The target is a DUF4160 domain-containing protein from Pseudomonadota.

Target sequence: MPVVLRVDGLRFFFYSNEGSPLEPAHIHVSEAEAEAKFWLEPDVRLARNDGFNAATLRRVTTIVQSHQKTFRRCRDEYFTDYGSV

Starting minibinder sequence: MSPYEIFIKLLEEGLKNLDDPEKIAEELFKEMTATDEYSDKLWDILEKIIQVLTDYAELMRYAMDEERKEELKEELRKEIEKYIERLKKEAAQ

Co-folded model of the target and the binder:
Amino acid sequence: MPVVLRVDGLRFFFYSNEGSPLEPAHIHVSEAEAEAKFWLEPDVRLARNDGFNAATLRRVTTIVQSHQKTFRRCRDEYFTDYGSV
Amino acid sequence: MSPYEIFIKLLEEGLKNLDDPEKIAEELFKEMTATDEYSDKLWDILEKIIQVLTDYAELMRYAMDEERKEELKEELRKEIEKYIERLKKEAAQ
Repeated sequence: MPVVLRVDGLRFFFYSNEGSPLEPAHIHVSEAEAEAKFWLEPDVRLARNDGFNAATLRRVTTIVQSHQKTFRRCRDEYFTDYGSV
Repeated sequence: MSPYEIFIKLLEEGLKNLDDPEKIAEELFKEMTATDEYSDKLWDILEKIIQVLTDYAELMRYAMDEERKEELKEELRKEIEKYIERLKKEAAQ
């Protein structure tokens, strides 16, 4: 799994098999056993939360919002390279 | 108006048309993140209803017929009403 960003034990990443589905762009974040999913298009929005408390979820949201363009670019570059083979 | 009343009104407006639950989730999250003043308790309640809305939107996309979609909308209506009542209880404190 390509990890795009690490902040204080939070890992922001894509699953390597996500390039096949025609889903809107999204990013996953994990810490220990907790995981959440955020849509990146049209705006950042929480899609799923499994185990993050409200304080961490709010902090994660701020990080995803501030990196929205970077996460979209990294996703596009990763899956373009993967699909061009 | 109180923070809880803002979200009660957004959910009540959402009840008028359950064809697009993702749209309701978008409006909730937009308001949740419009300020940093909303409490952790409110966030905890709202993230759960957003997940419910997301789940029902997915179920409705895969529904086999209109009868099943209407069943899912009725289930979603009951869930939204439950969260409205929870928000009203919190607002009364």

All structures and binding outcomes described here come from computation, and none has been measured.

The first design changes binder glutamate 26 to glutamine and outperforms the starting sequence in silico. Both side chains rest against target Arg45 from helix 2, while binder Thr54 gains a hydrogen bond to that arginine. Removing a nearby negative charge may free Arg45 to take this new partner. The design becomes the current lead.

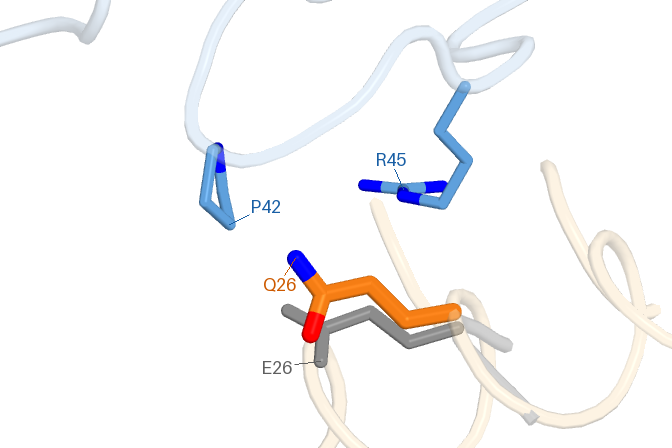
Glutamate 26 to glutamine, with the old side chain in gray, the new one in orange, and target Pro42 and Arg45 in blue. In every panel, a dashed line is a polar contact in that particular model; some don't hold up in repeat predictions, and the text doesn't count them.

Changing glutamate 47 to glycine in binder helix 3 is predicted to be tolerated, with no clear gain. Packing against target Asn49 and Leu57 gives way to a glancing contact with Leu46, suggesting that the glutamate contributes little overall. The current lead is unchanged.

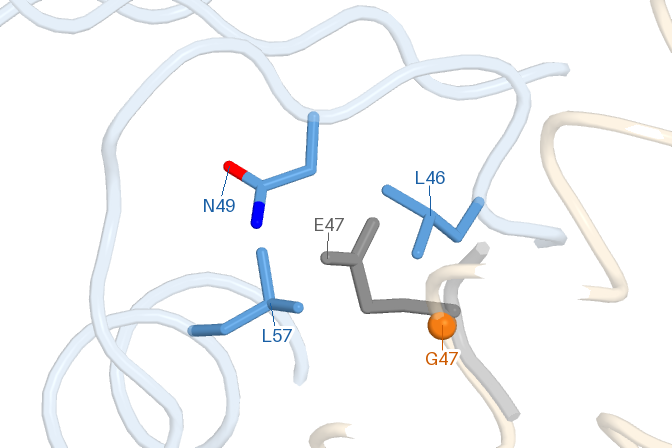
Glutamate 47 to glycine, beside target Leu46, Asn49 and Leu57.

The substitution of binder glutamine 26 to valine is predicted to diminish binding. Valine still lies against target Arg45, but binder Thr54 loses its packing with target Ala47. The short, branched side chain may alter how the binder sits along this strand. Gln26 stays.

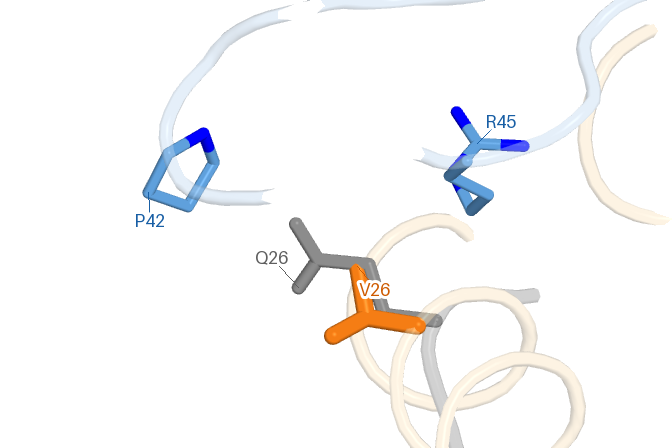
Glutamine 26 to valine, beside target Pro42 and Arg45.

With aspartate 40 to alanine, in binder helix 3, the design is far less likely to bind, by the model. Aspartate lies against target Ala54 and forms a salt bridge with target Arg58, whereas alanine only grazes them. Binder Ser39 and Gln51 also lose their hydrogen bonds to the target, and binder Glu47 its packing with target Asn49. The charge pair probably steadies the wider interface, and Asp40 is retained.

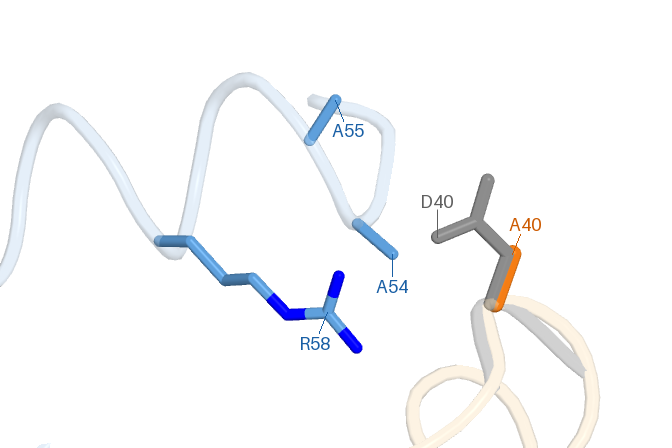
Aspartate 40 to alanine, beside target Ala54, Ala55 and Arg58.

A design changing phenylalanine 29 to histidine in binder helix 2 is inferior by the score. The phenyl ring contacts target Val44, Arg45, Leu46 and Thr61. Histidine keeps Arg45 and Leu46 and adds a hydrogen bond to the Leu46 backbone, but this apparently cannot replace the broader packing of a larger, nonpolar ring. Phe29 stays.

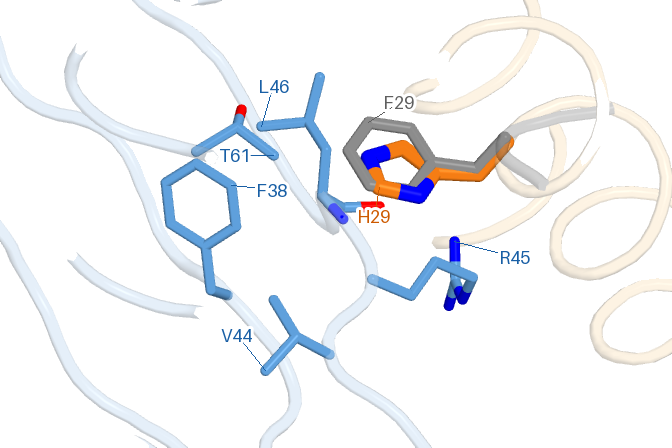
Phenylalanine 29 to histidine, among target Phe38, Val44, Arg45, Leu46 and Thr61.

Changing tryptophan 43 to proline in binder helix 3 is predicted to be severely damaging. The indole lies across target Leu57 and Arg58, and the variant cannot be placed reliably on the target. Proline removes that broad surface and probably distorts the helix too. It is not carried forward.

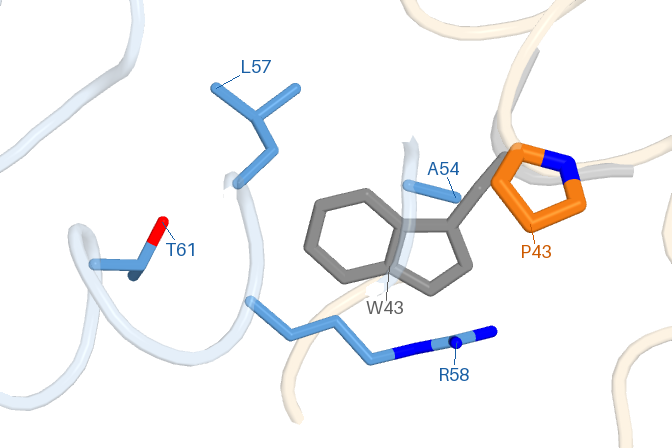
Tryptophan 43 to proline, overlaid on the current lead's pose near target Ala54, Leu57, Arg58 and Thr61.

The substitution of aspartate 44 to asparagine, also in binder helix 3, is neutral by the score. Either residue only brushes target Ala54, so the charge at this peripheral site seems to matter little. The current lead keeps Asp44.

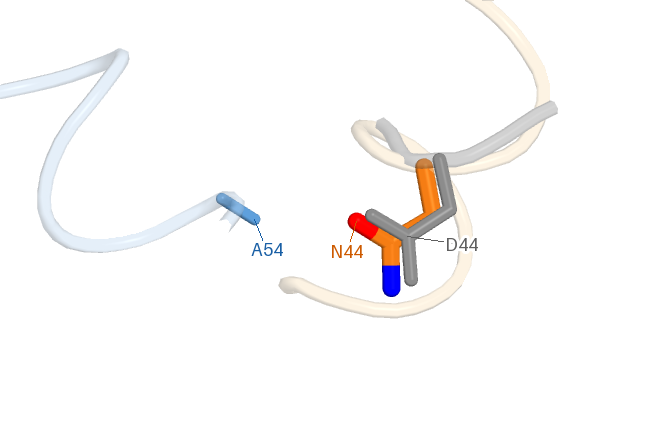
Aspartate 44 to asparagine, beside target Ala54.

A design changing binder aspartate 40 to tryptophan greatly underperforms in silico. The model finds no dependable bound arrangement. Tryptophan cannot form the salt bridge with target Arg58, and its bulk may crowd the target helix near Ala54. Asp40 remains.

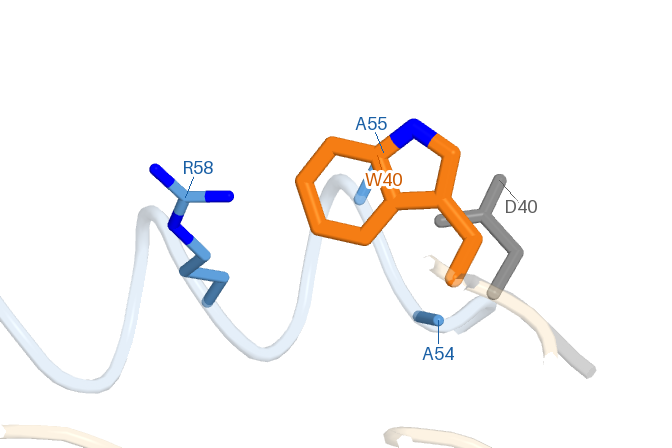
Aspartate 40 to tryptophan, beside target Ala54, Ala55 and Arg58.

Changing serine 39 to tryptophan, in the binder loop before helix 3, is predicted to diminish binding sharply. Serine makes a backbone hydrogen bond with target Arg58, whereas the variant's position on the target is uncertain. Because that bond involves the backbone, the large ring may act indirectly, by crowding or reshaping the loop. Ser39 is kept.

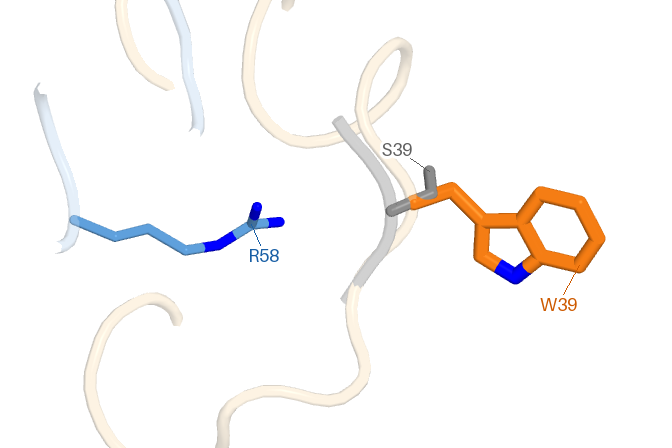
Serine 39 to tryptophan, overlaid on the current lead's pose near target Arg58.

With alanine 25 to leucine in binder helix 2, the design is far inferior by the score. The alanine methyl group sits against target Arg45, and no convincing complex emerges with leucine. There may be too little room for a larger side chain. Ala25 stays.

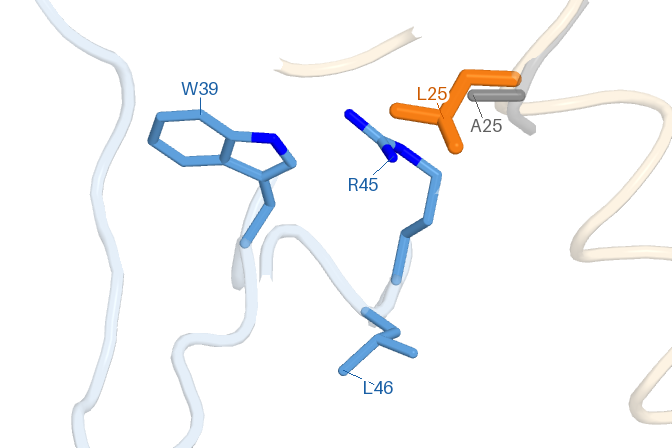
Alanine 25 to leucine, overlaid on the current lead's pose near target Trp39, Arg45 and Leu46.

The substitution of binder phenylalanine 29 to threonine makes the design much less likely to bind, by the model. Its placement is unresolved, plausibly because a small, polar side chain cannot span the gap between target Leu46 on the strand and Thr61 on the helix. The current lead stands.

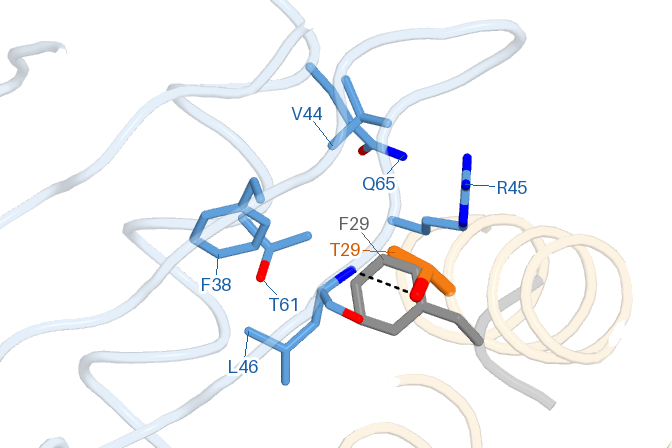
Phenylalanine 29 to threonine, among target Phe38, Val44, Arg45, Leu46, Thr61 and Gln65.

Changing binder phenylalanine 29 to methionine is predicted to be highly damaging. Methionine is nonpolar, yet gives no trustworthy binding geometry. A flexible chain seems a poor substitute for a flat, rigid ring against target Val44, Arg45, Leu46 and Thr61, and the design is set aside.

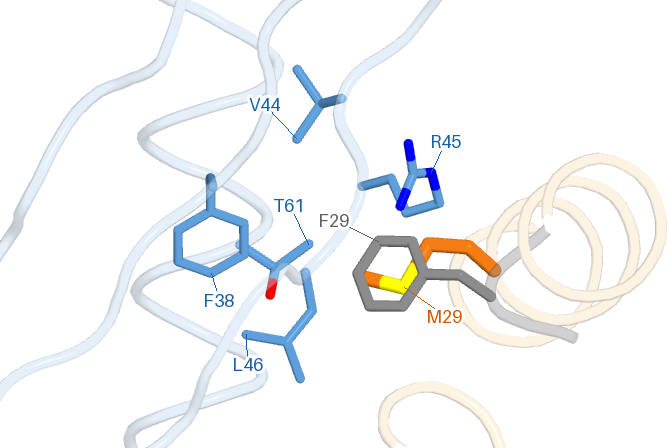
Phenylalanine 29 to methionine, among target Phe38, Val44, Arg45, Leu46 and Thr61.

A design changing binder aspartate 40 to valine underperforms in silico by a wide margin. Valine only skims target Ala54, Ala55 and Arg58. The salt bridge disappears, as does the backbone hydrogen bond between binder Ser39 and target Arg58. Together with alanine and tryptophan, this points to a need for the carboxylate, which is retained.

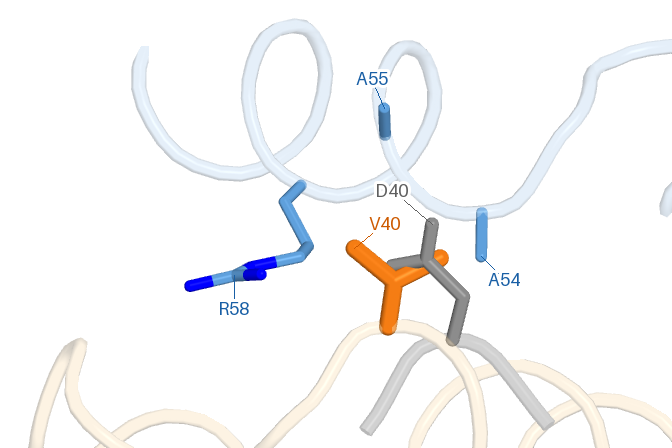
Aspartate 40 to valine, beside target Ala54, Ala55 and Arg58.

The substitution of binder phenylalanine 29 to leucine is predicted to diminish binding greatly. The model cannot settle on a complex once the ring against the target strand is gone. Histidine, the only aromatic replacement, costs the least at this position, which suggests that ring shape matters beyond hydrophobicity. Phe29 stays.

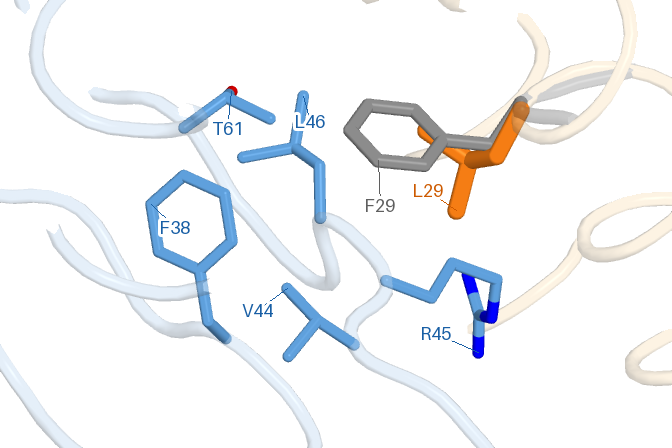
Phenylalanine 29 to leucine, overlaid on the current lead's pose near target Phe38, Val44, Arg45, Leu46 and Thr61.

With binder tryptophan 43 to aspartate, the design is far inferior by the score. An acid could in principle pair with target Arg58, but no reliable docking results. As with proline, the likely cost is the lost indole surface covering target Leu57 and Arg58. Trp43 is kept.

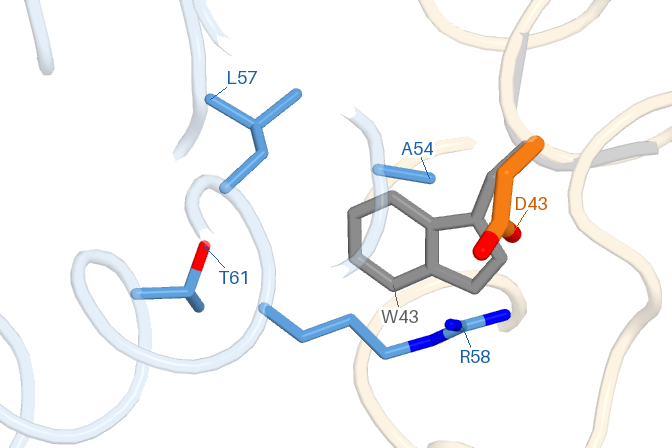
Tryptophan 43 to aspartate, overlaid on the current lead's pose near target Ala54, Leu57, Arg58 and Thr61.

Changing glutamine 51 to asparagine in binder helix 3 is predicted to boost binding greatly. Both amides lie against target Arg48 and hydrogen-bond to the backbone of target Asn49. Binder Ile50 now meets target Leu46, while target Arg45 loses its packing with binder Ala25 and its hydrogen bond with binder Thr54. The shorter side chain may draw helix 3 closer to the strand, although the contacts do not fully explain so large a gain. This design, which also carries Gln26, becomes the current lead.

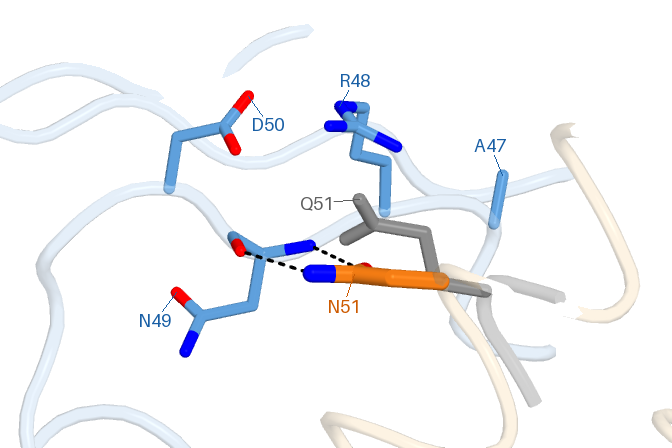
Glutamine 51 to asparagine, beside target Ala47, Arg48, Asn49 and Asp50.

A design changing binder glutamine 26 to asparagine is less likely to bind, by the model. Asparagine stays against target Arg45 and adds a hydrogen bond to it, but binder Glu22 loses its salt bridge to the same arginine. The new bond apparently displaces a more valuable interaction. Gln26 remains.

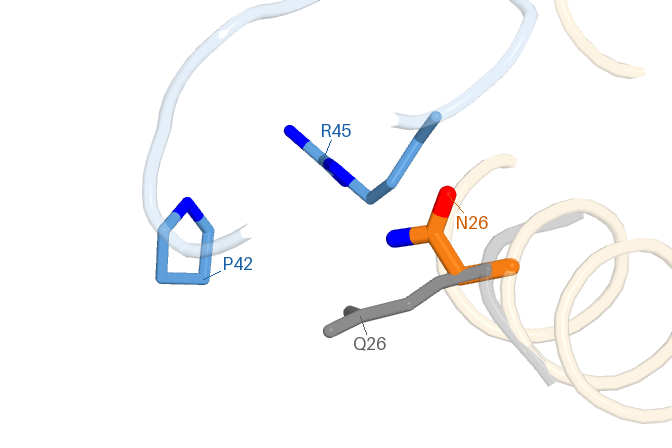
Glutamine 26 to asparagine, beside target Pro42 and Arg45.

The substitution of binder glutamate 47 to alanine is predicted to be advantageous. In the current lead, glutamate hydrogen-bonds to target Asn49 and rests against both Asn49 and Leu57, whereas alanine makes only faint contact with these and target Leu46. The contacts alone do not explain the gain. Alanine may avoid the cost of placing a charge near two leucines while supporting the helix, which glycine does poorly. The substitution is carried forward.

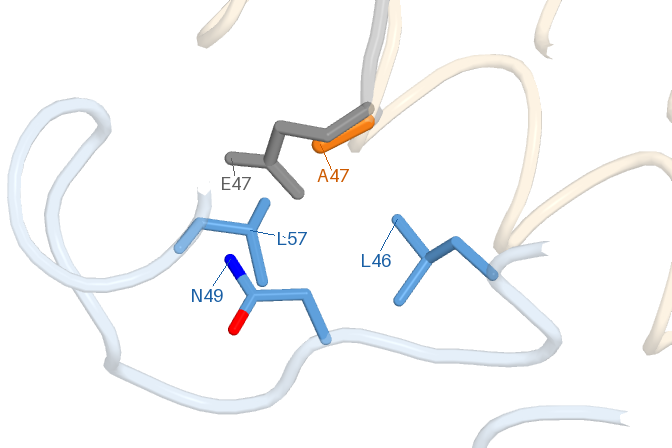
Glutamate 47 to alanine, beside target Leu46, Asn49 and Leu57.

The best design overall combines glutamate 26 to glutamine, glutamate 47 to alanine and glutamine 51 to asparagine. It is far superior to the starting minibinder by the score, and its interface is modelled with confidence.

Final sequence: MSPYEIFIKLLEEGLKNLDDPEKIAQELFKEMTATDEYSDKLWDILAKIINVLTDYAELMRYAMDEERKEELKEELRKEIEKYIERLKKEAAQ

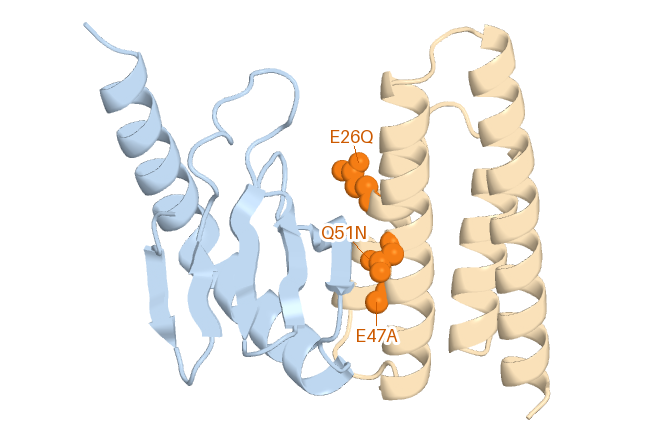
The final complex, with the target in pale blue, the binder in pale orange, and side chains that differ from the start as orange spheres.

The predictions favor a binder that engages both the target strand from Arg45 to Asn49 and the target helix around Arg58. At the helix, they favor binder Asp40 for its salt bridge with Arg58, the broad ring of Trp43 over target Leu57 and Arg58, and a loop in which Tyr38 and Ser39 make backbone hydrogen bonds to that arginine. A nonpolar aromatic ring at binder position 29 bridges strand and helix.

Along the strand, the favored design pairs binder Glu22 with target Arg45 and binder Asp55 with target Arg48, while binder Ile50 and Thr54 cover target Leu46 and Ala47, although none of these binder positions is varied. The model prefers the longer amide, glutamine, at binder position 26, the shorter amide, asparagine, at 51, and a small, helix-forming alanine at 47. It disfavors bulky residues at 25 and 39, loss of the acid at 40, and replacement of the rings at 29 and 43. An added hydrogen bond is not predicted to help when it comes at the expense of ring packing or a neighboring salt bridge.